# Editing an antibody Fv against a Shewanella NTF2 family protein

The target was a nuclear transport factor 2 family protein from Shewanella.

Target sequence: MVALPRVIQQYFKAVNQRDMSLFNTCMAADIQVQDEGETHQGIANVQAWQQASIARYQHRCHGISWRQQQTLWYVDTVVTGEFSASPLTLTIVFTLAQQLITQMEFR

Starting Fv, with VH and VL each numbered sequentially: VH: EVHLLESGGNLVQPGGSLRLSCAASGFTFSNYIMSWVRQAPGKGLEWVSGVNHDGSRTDYADAVKGRFTITRDNSKNTLYLQMNSLRAEDTAIYYCAKARSRFGPSAFYSWGQGTLVTVSS VL: DIQMTQSPSSLSASVGDRVTITCQASQDIKDRLAWYQQKPGKAPELRIYDASSLRTGVPSRFSGSGSGTDFTFTISSLQPEDIATYYCQQYYSSVLTFGPGTKVDIK

All structures and effects described here came from computation, and none was measured in an experiment.

## 1. VH G104D

VH G104D, in CDR-H3, left predicted binding about the same. It replaced a flexible glycine with an acidic side chain, but neither the starting Fv nor the variant could be placed reliably on the target, so there were no contacts to compare. The starting design remained the current lead.

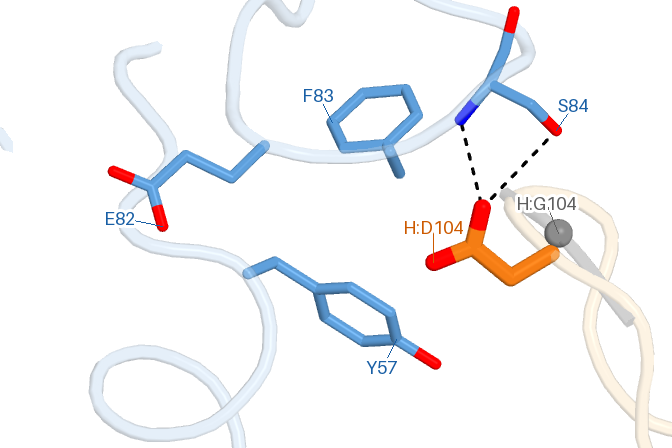
VH G104D is shown with the old residue in gray, the new one in orange, and target Y57, E82, F83 and S84 in blue. These views use one predicted model apiece and draw its polar contacts as dashes; only those that persist from model to model count as bonds in the text.

## 2. VL T56H

VL T56H, in CDR-L2, came out level with the current lead in the prediction. The histidine only grazed target E38, apparently too little to matter, and the edit was dropped.

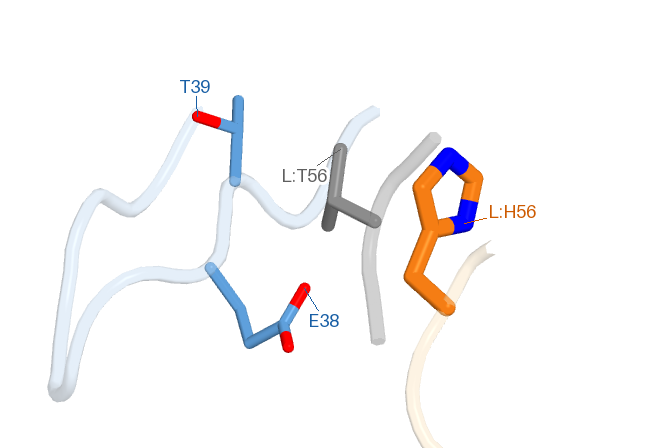
VL T56H is shown beside target E38 and T39.

## 3. VL T56N

VL T56N was expected to leave affinity essentially unchanged. The asparagine rested against target E38 and hydrogen-bonded to it through both side chain and backbone. These plausible contacts brought no clear advantage, so threonine stayed.

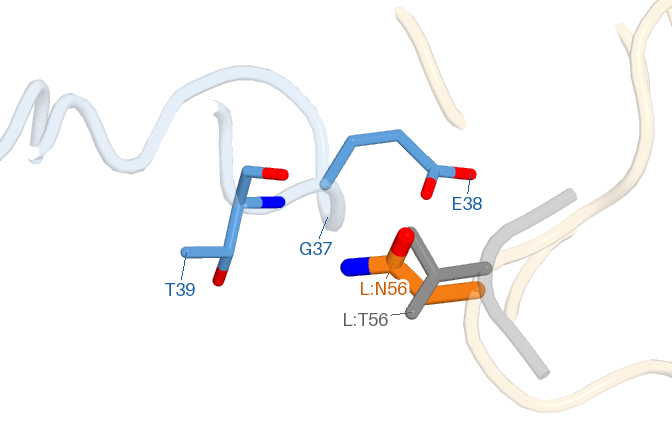
VL T56N appears with target G37, E38 and T39.

## 4. VH F103H

With VH F103H in CDR-H3, predicted binding hardly moved. Histidine offered a smaller, more polar ring, but the Fv still had no dependable binding orientation, which left the role of this position unclear. Phenylalanine was retained.

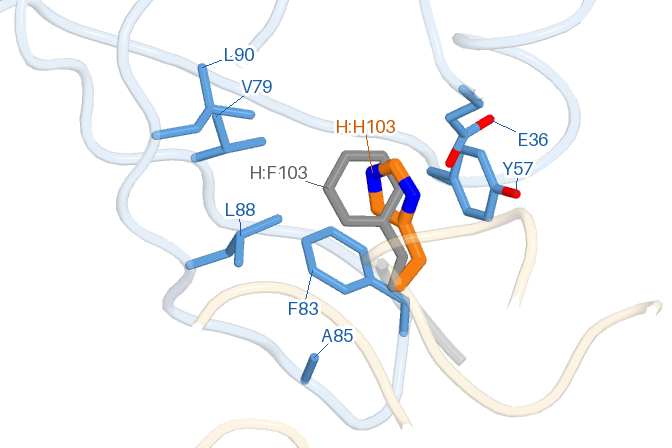
VH F103H is drawn among target residues including Y57, F83, L88 and L90.

## 5. VL T56I

VL T56I was predicted to bind about as well as the current lead. Isoleucine lay against target E38, with no side-chain group able to form a hydrogen bond. Like the polar replacements at this position, it was not kept.

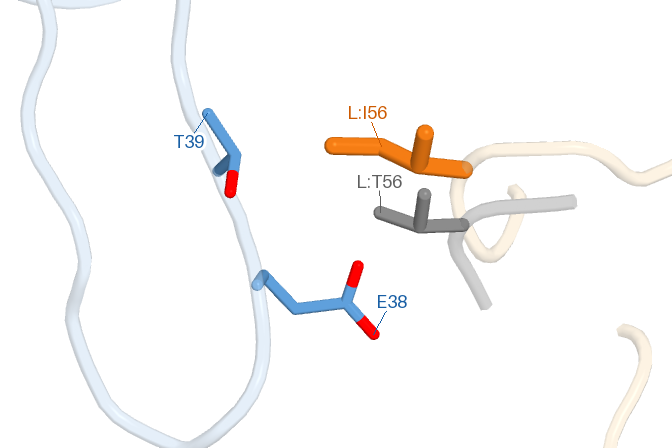
VL T56I is shown next to target E38 and T39.

## 6. VH I33W and VL R32A

Combining VH I33W with VL R32A made no appreciable difference in the prediction. The variant added a bulky aromatic to CDR-H1 and removed a positive charge from CDR-L1, yet its placement on the target remained uncertain. Neither edit was carried forward.

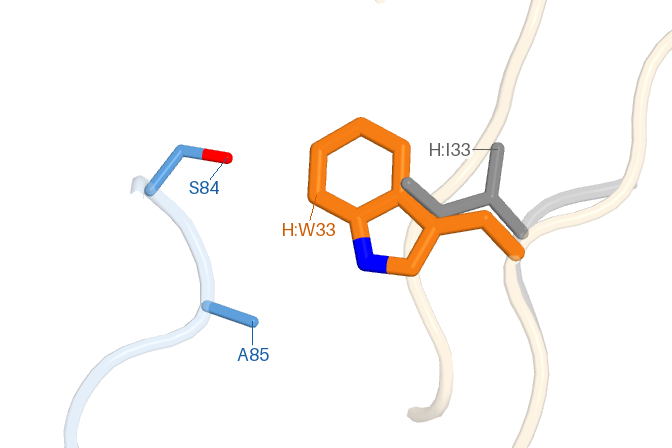
VH I33W appears with target S84 and A85.

## 7. VH Y32H and VL D50N

VH Y32H with VL D50N came out ahead in the prediction and became the current lead. VL N50, in CDR-L2, sat against R56 on a target helix, while VH H32, in CDR-H1, made no persistent target contact.

It is tempting to credit the residue that touched the target, but the edits arrived together. The contacts also did not explain why losing an acid near an arginine would help. This design did provide a defined interface against which to read further edits.

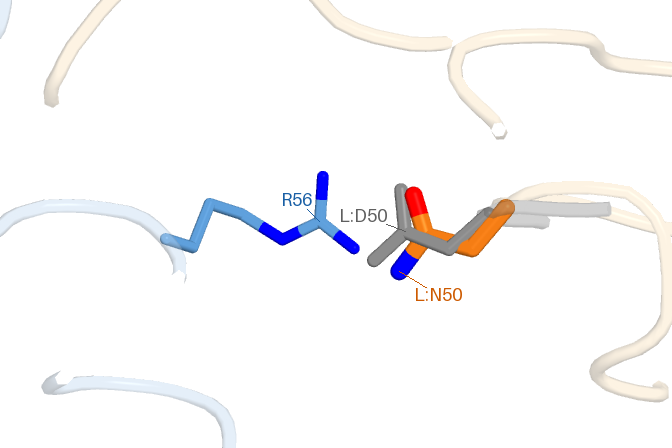
VL D50N is shown beside target R56.

## 8. VH F103E

VH F103E was predicted to bind far more weakly and was discarded. In the current lead, VH F103 nestled among target Y57, F83, L88 and L90, while its backbone hydrogen-bonded to the backbone of target S84 and A85.

With glutamate, no reliable complex emerged. The likely reason is that a carboxylate is costly to strip of water and cannot replace a phenyl ring in a largely hydrophobic pocket.

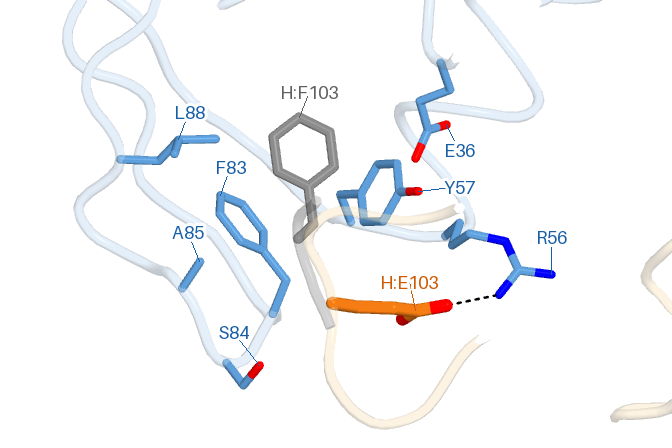
VH F103E is drawn with target residues including Y57, F83, S84, A85 and L88.

## 9. VL Y49K and VL T56S

VL Y49K plus VL T56S was expected to reduce affinity, and neither was kept. Framework residue VL Y49 had brushed target E38, and VL T56 had hydrogen-bonded to it.

Lysine near a glutamate looks attractive, and serine preserves a hydroxyl, but the variant lost its well-defined placement. The tyrosine may have supported the neighboring loops, although the effects of the two edits could not be separated.

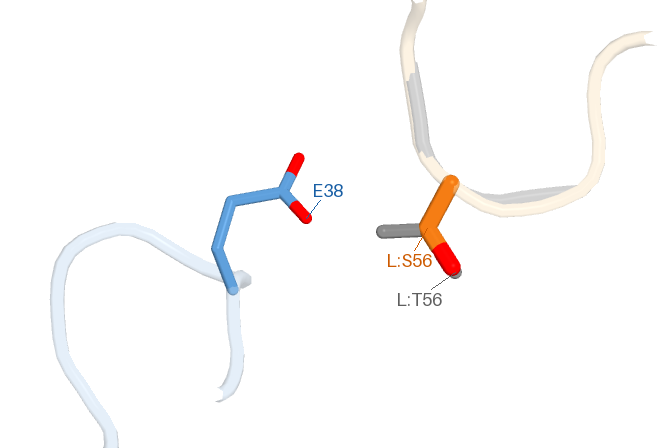
VL T56S is overlaid on the current lead's pose, next to target E38.

## 10. VH N31D

VH N31D, in CDR-H1, came out behind in the prediction and was set aside. The asparagine had hydrogen-bonded to the backbone of target R107, whereas the variant could not be positioned with confidence. Aspartate has a similar shape but lacks the amide donor and adds negative charge, either of which could have spoiled that contact.

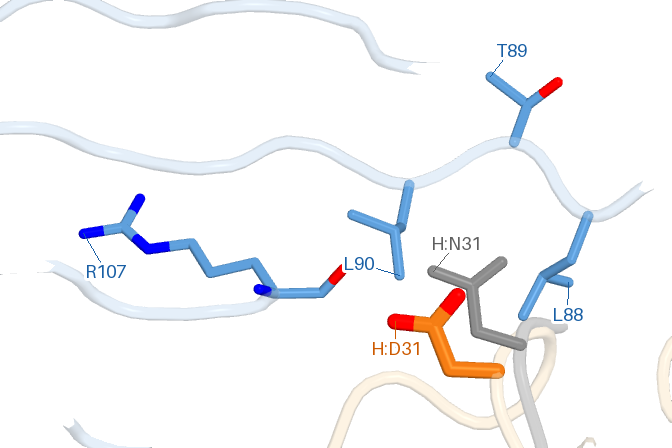
VH N31D is overlaid on the current lead's pose, with target L88, T89, L90 and R107.

## 11. VH N31D and VL D31S

The variant with VH N31D and VL D31S was expected to be a much weaker binder. Besides altering the VH contact with target R107, it removed the salt bridge between VL D31, in CDR-L1, and target R56. No dependable pose remained.

The drop was larger than with VH N31D alone, suggesting that the salt bridge was useful, at least in this background. The current lead stood.

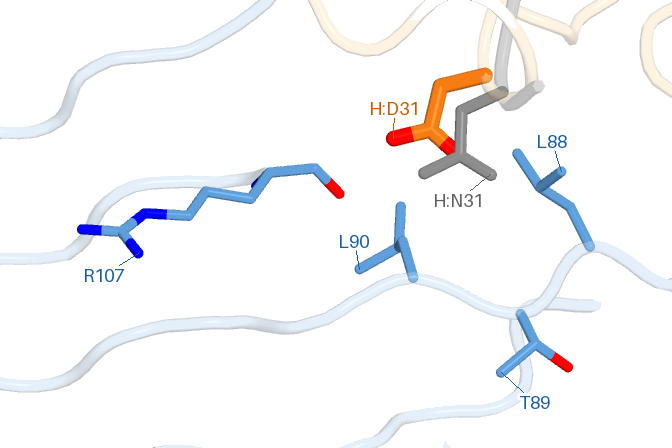
VH N31D from the paired variant is superimposed on the current lead's pose, near target L88, T89, L90 and R107.

## 12. VL R32K

VL R32K was predicted to bind more weakly, so arginine stayed. VL R32 had sat close to target R56, an apparently unfavorable pairing of positive charges. Lysine kept that charge, and the binding orientation became uncertain. The contacts did not explain the loss, though arginine's flat, branched tip may have had a structural role.

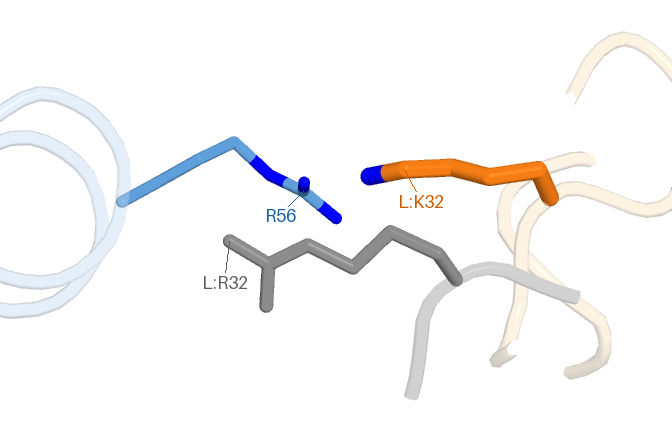
VL R32K is shown with target R56.

## 13. VH F103V and VH Y109V

Together, VH F103V and VH Y109V fell behind the current lead in the prediction and were dropped. These CDR-H3 edits removed the ring in the hydrophobic pocket and the tyrosine that hydrogen-bonded to the backbone of target G37. The variant had no settled pose. Valine may have been too short to fill the pocket, but either edit could have contributed.

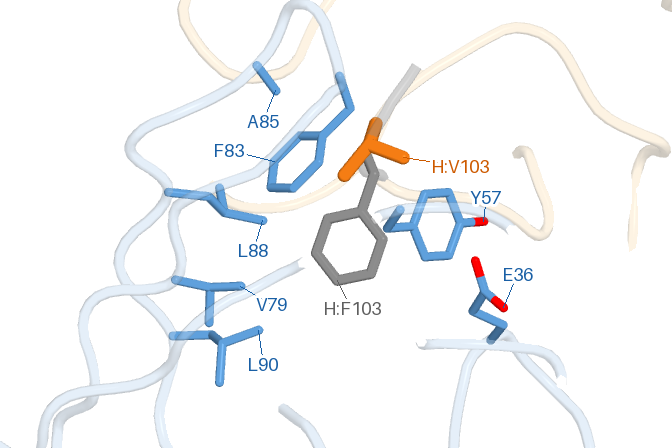
VH F103V appears among target residues including Y57, F83, L88 and L90.

## 14. VH N31V and VH F103V

Pairing VH N31V with VH F103V was expected to reduce affinity. Valine at VH 31 had no polar side chain to offer the backbone of target R107, and the pocket again lost its aromatic occupant. The complex became uncertain, and neither edit was kept. The setback shared with the previous variant cast suspicion on VH F103V without isolating it.

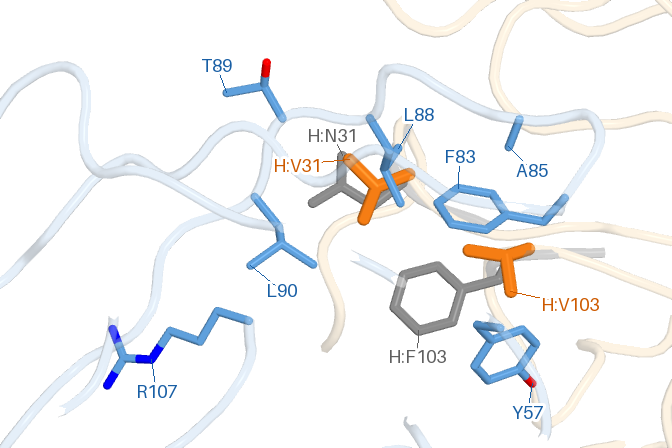
VH F103V and VH N31V are drawn with target residues including Y57, F83, L88 and R107.

## 15. VH R100K

VH R100K, in CDR-H3, was predicted to bind far more tightly and became the current lead. Arginine had lain against target E36 and formed a salt bridge with it. Lysine preserved both interactions and also reached target E38.

Other contacts shifted too. VL Y49 settled against target E38, the VL T56 backbone gained a hydrogen bond to that glutamate, and VH F103 exchanged contact with target L90 for V79. Hydrogen bonds from VH S101 to target E36 and from VH R102 to the target R107 backbone were lost. Since the charge was unchanged, the slimmer lysine probably let this acidic stretch fit better against both chains.

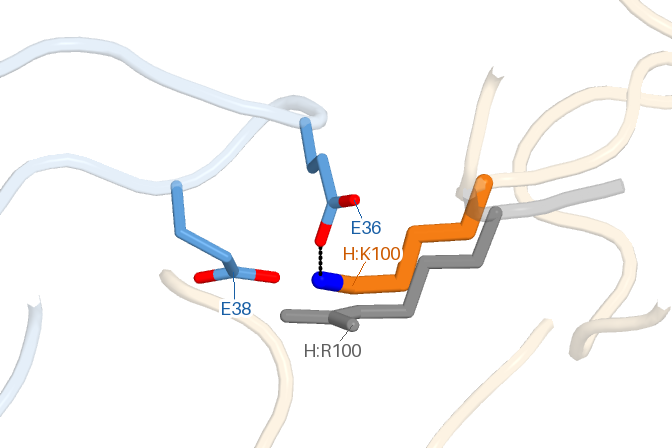
VH R100K is shown with target E36 and E38.

## 16. VH F103Y and VH Y109S

VH F103Y with VH Y109S was expected to enhance affinity, and both joined the current lead. VH Y103 kept the contacts with target Y57, F83 and L88 and the backbone hydrogen bonds to S84, but gave up V79 and the bond to A85. VH S109 made no lasting target contact, whereas the tyrosine had touched and hydrogen-bonded to target G37.

Meanwhile, VH R102 regained its bond to the target R107 backbone. A gain despite these lost contacts may reflect a more comfortable CDR-H3 conformation, but neither edit could be credited alone.

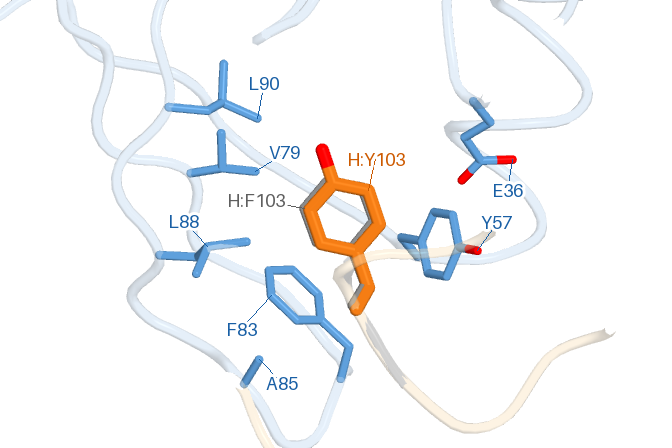
VH F103Y is drawn among target residues including Y57, V79, F83 and L88.

## 17. VH H32Y and VL R32Y

Combining the reversion VH H32Y with VL R32Y gave what was expected to be a weaker binder, and the pair was rejected. VL Y32 rested against target R56 and removed the like-charge pairing, while neither residue at VH 32 touched the target consistently.

Elsewhere, VH S101 regained its hydrogen bond to target E36, but VH N31 lost its bond to the target R107 backbone. The reversion may have disturbed its neighbor, although a cost from the VL edit could not be excluded.

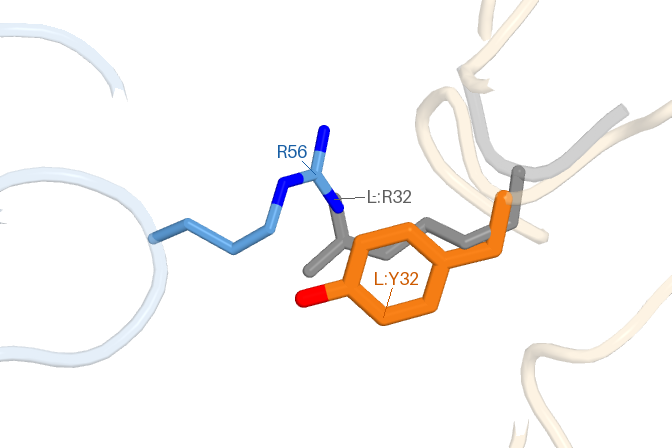
VL R32Y is shown beside target R56.

## The final design and what the target wants

The best design was variant 16, carrying VH Y32H, R100K, F103Y and Y109S together with VL D50N. It was predicted to bind far more tightly than the start, with a confidently modelled interface.

Final sequence: VH: EVHLLESGGNLVQPGGSLRLSCAASGFTFSNHIMSWVRQAPGKGLEWVSGVNHDGSRTDYADAVKGRFTITRDNSKNTLYLQMNSLRAEDTAIYYCAKAKSRYGPSAFSSWGQGTLVTVSS VL: DIQMTQSPSSLSASVGDRVTITCQASQDIKDRLAWYQQKPGKAPELRIYNASSLRTGVPSRFSGSGSGTDFTFTISSLQPEDIATYYCQQYYSSVLTFGPGTKVDIK

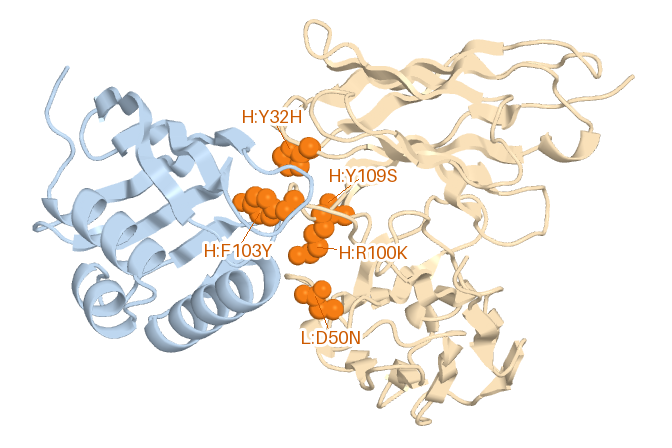
The whole final complex is shown with the target in pale blue, the Fv in pale orange and the edited side chains as orange spheres.

The predictions favored an interface centered on CDR-H3. An aromatic ring at VH 103 suited the pocket formed by target Y57, F83 and L88, with its backbone bonded to S84. Positive side chains suited the acidic stretch: VH K100 formed salt bridges with target E36 and E38, while VH R102 paired with target D35, lay against L88 and L90, and bonded to the backbone of F106 and R107.

Around this core, the favored design had an amide at VH N31 for the target R107 backbone and an acid at VL D31 for target R56. VH S101 hydrogen-bonded to target Y57, VH H53 touched target A85 and L88, and VL Y49 and T56 held target E38.

The predictions argued against acids at VH 103 or VH 31 and against lysine at VL 32. On the less direct evidence of paired edits, they also disfavored shrinking VH 103 to valine, removing VL D31, or introducing VL Y49K with T56S. Matching charge alone was not enough, since the same arginine-to-lysine swap greatly improved predicted binding at VH 100 and weakened it at VL 32.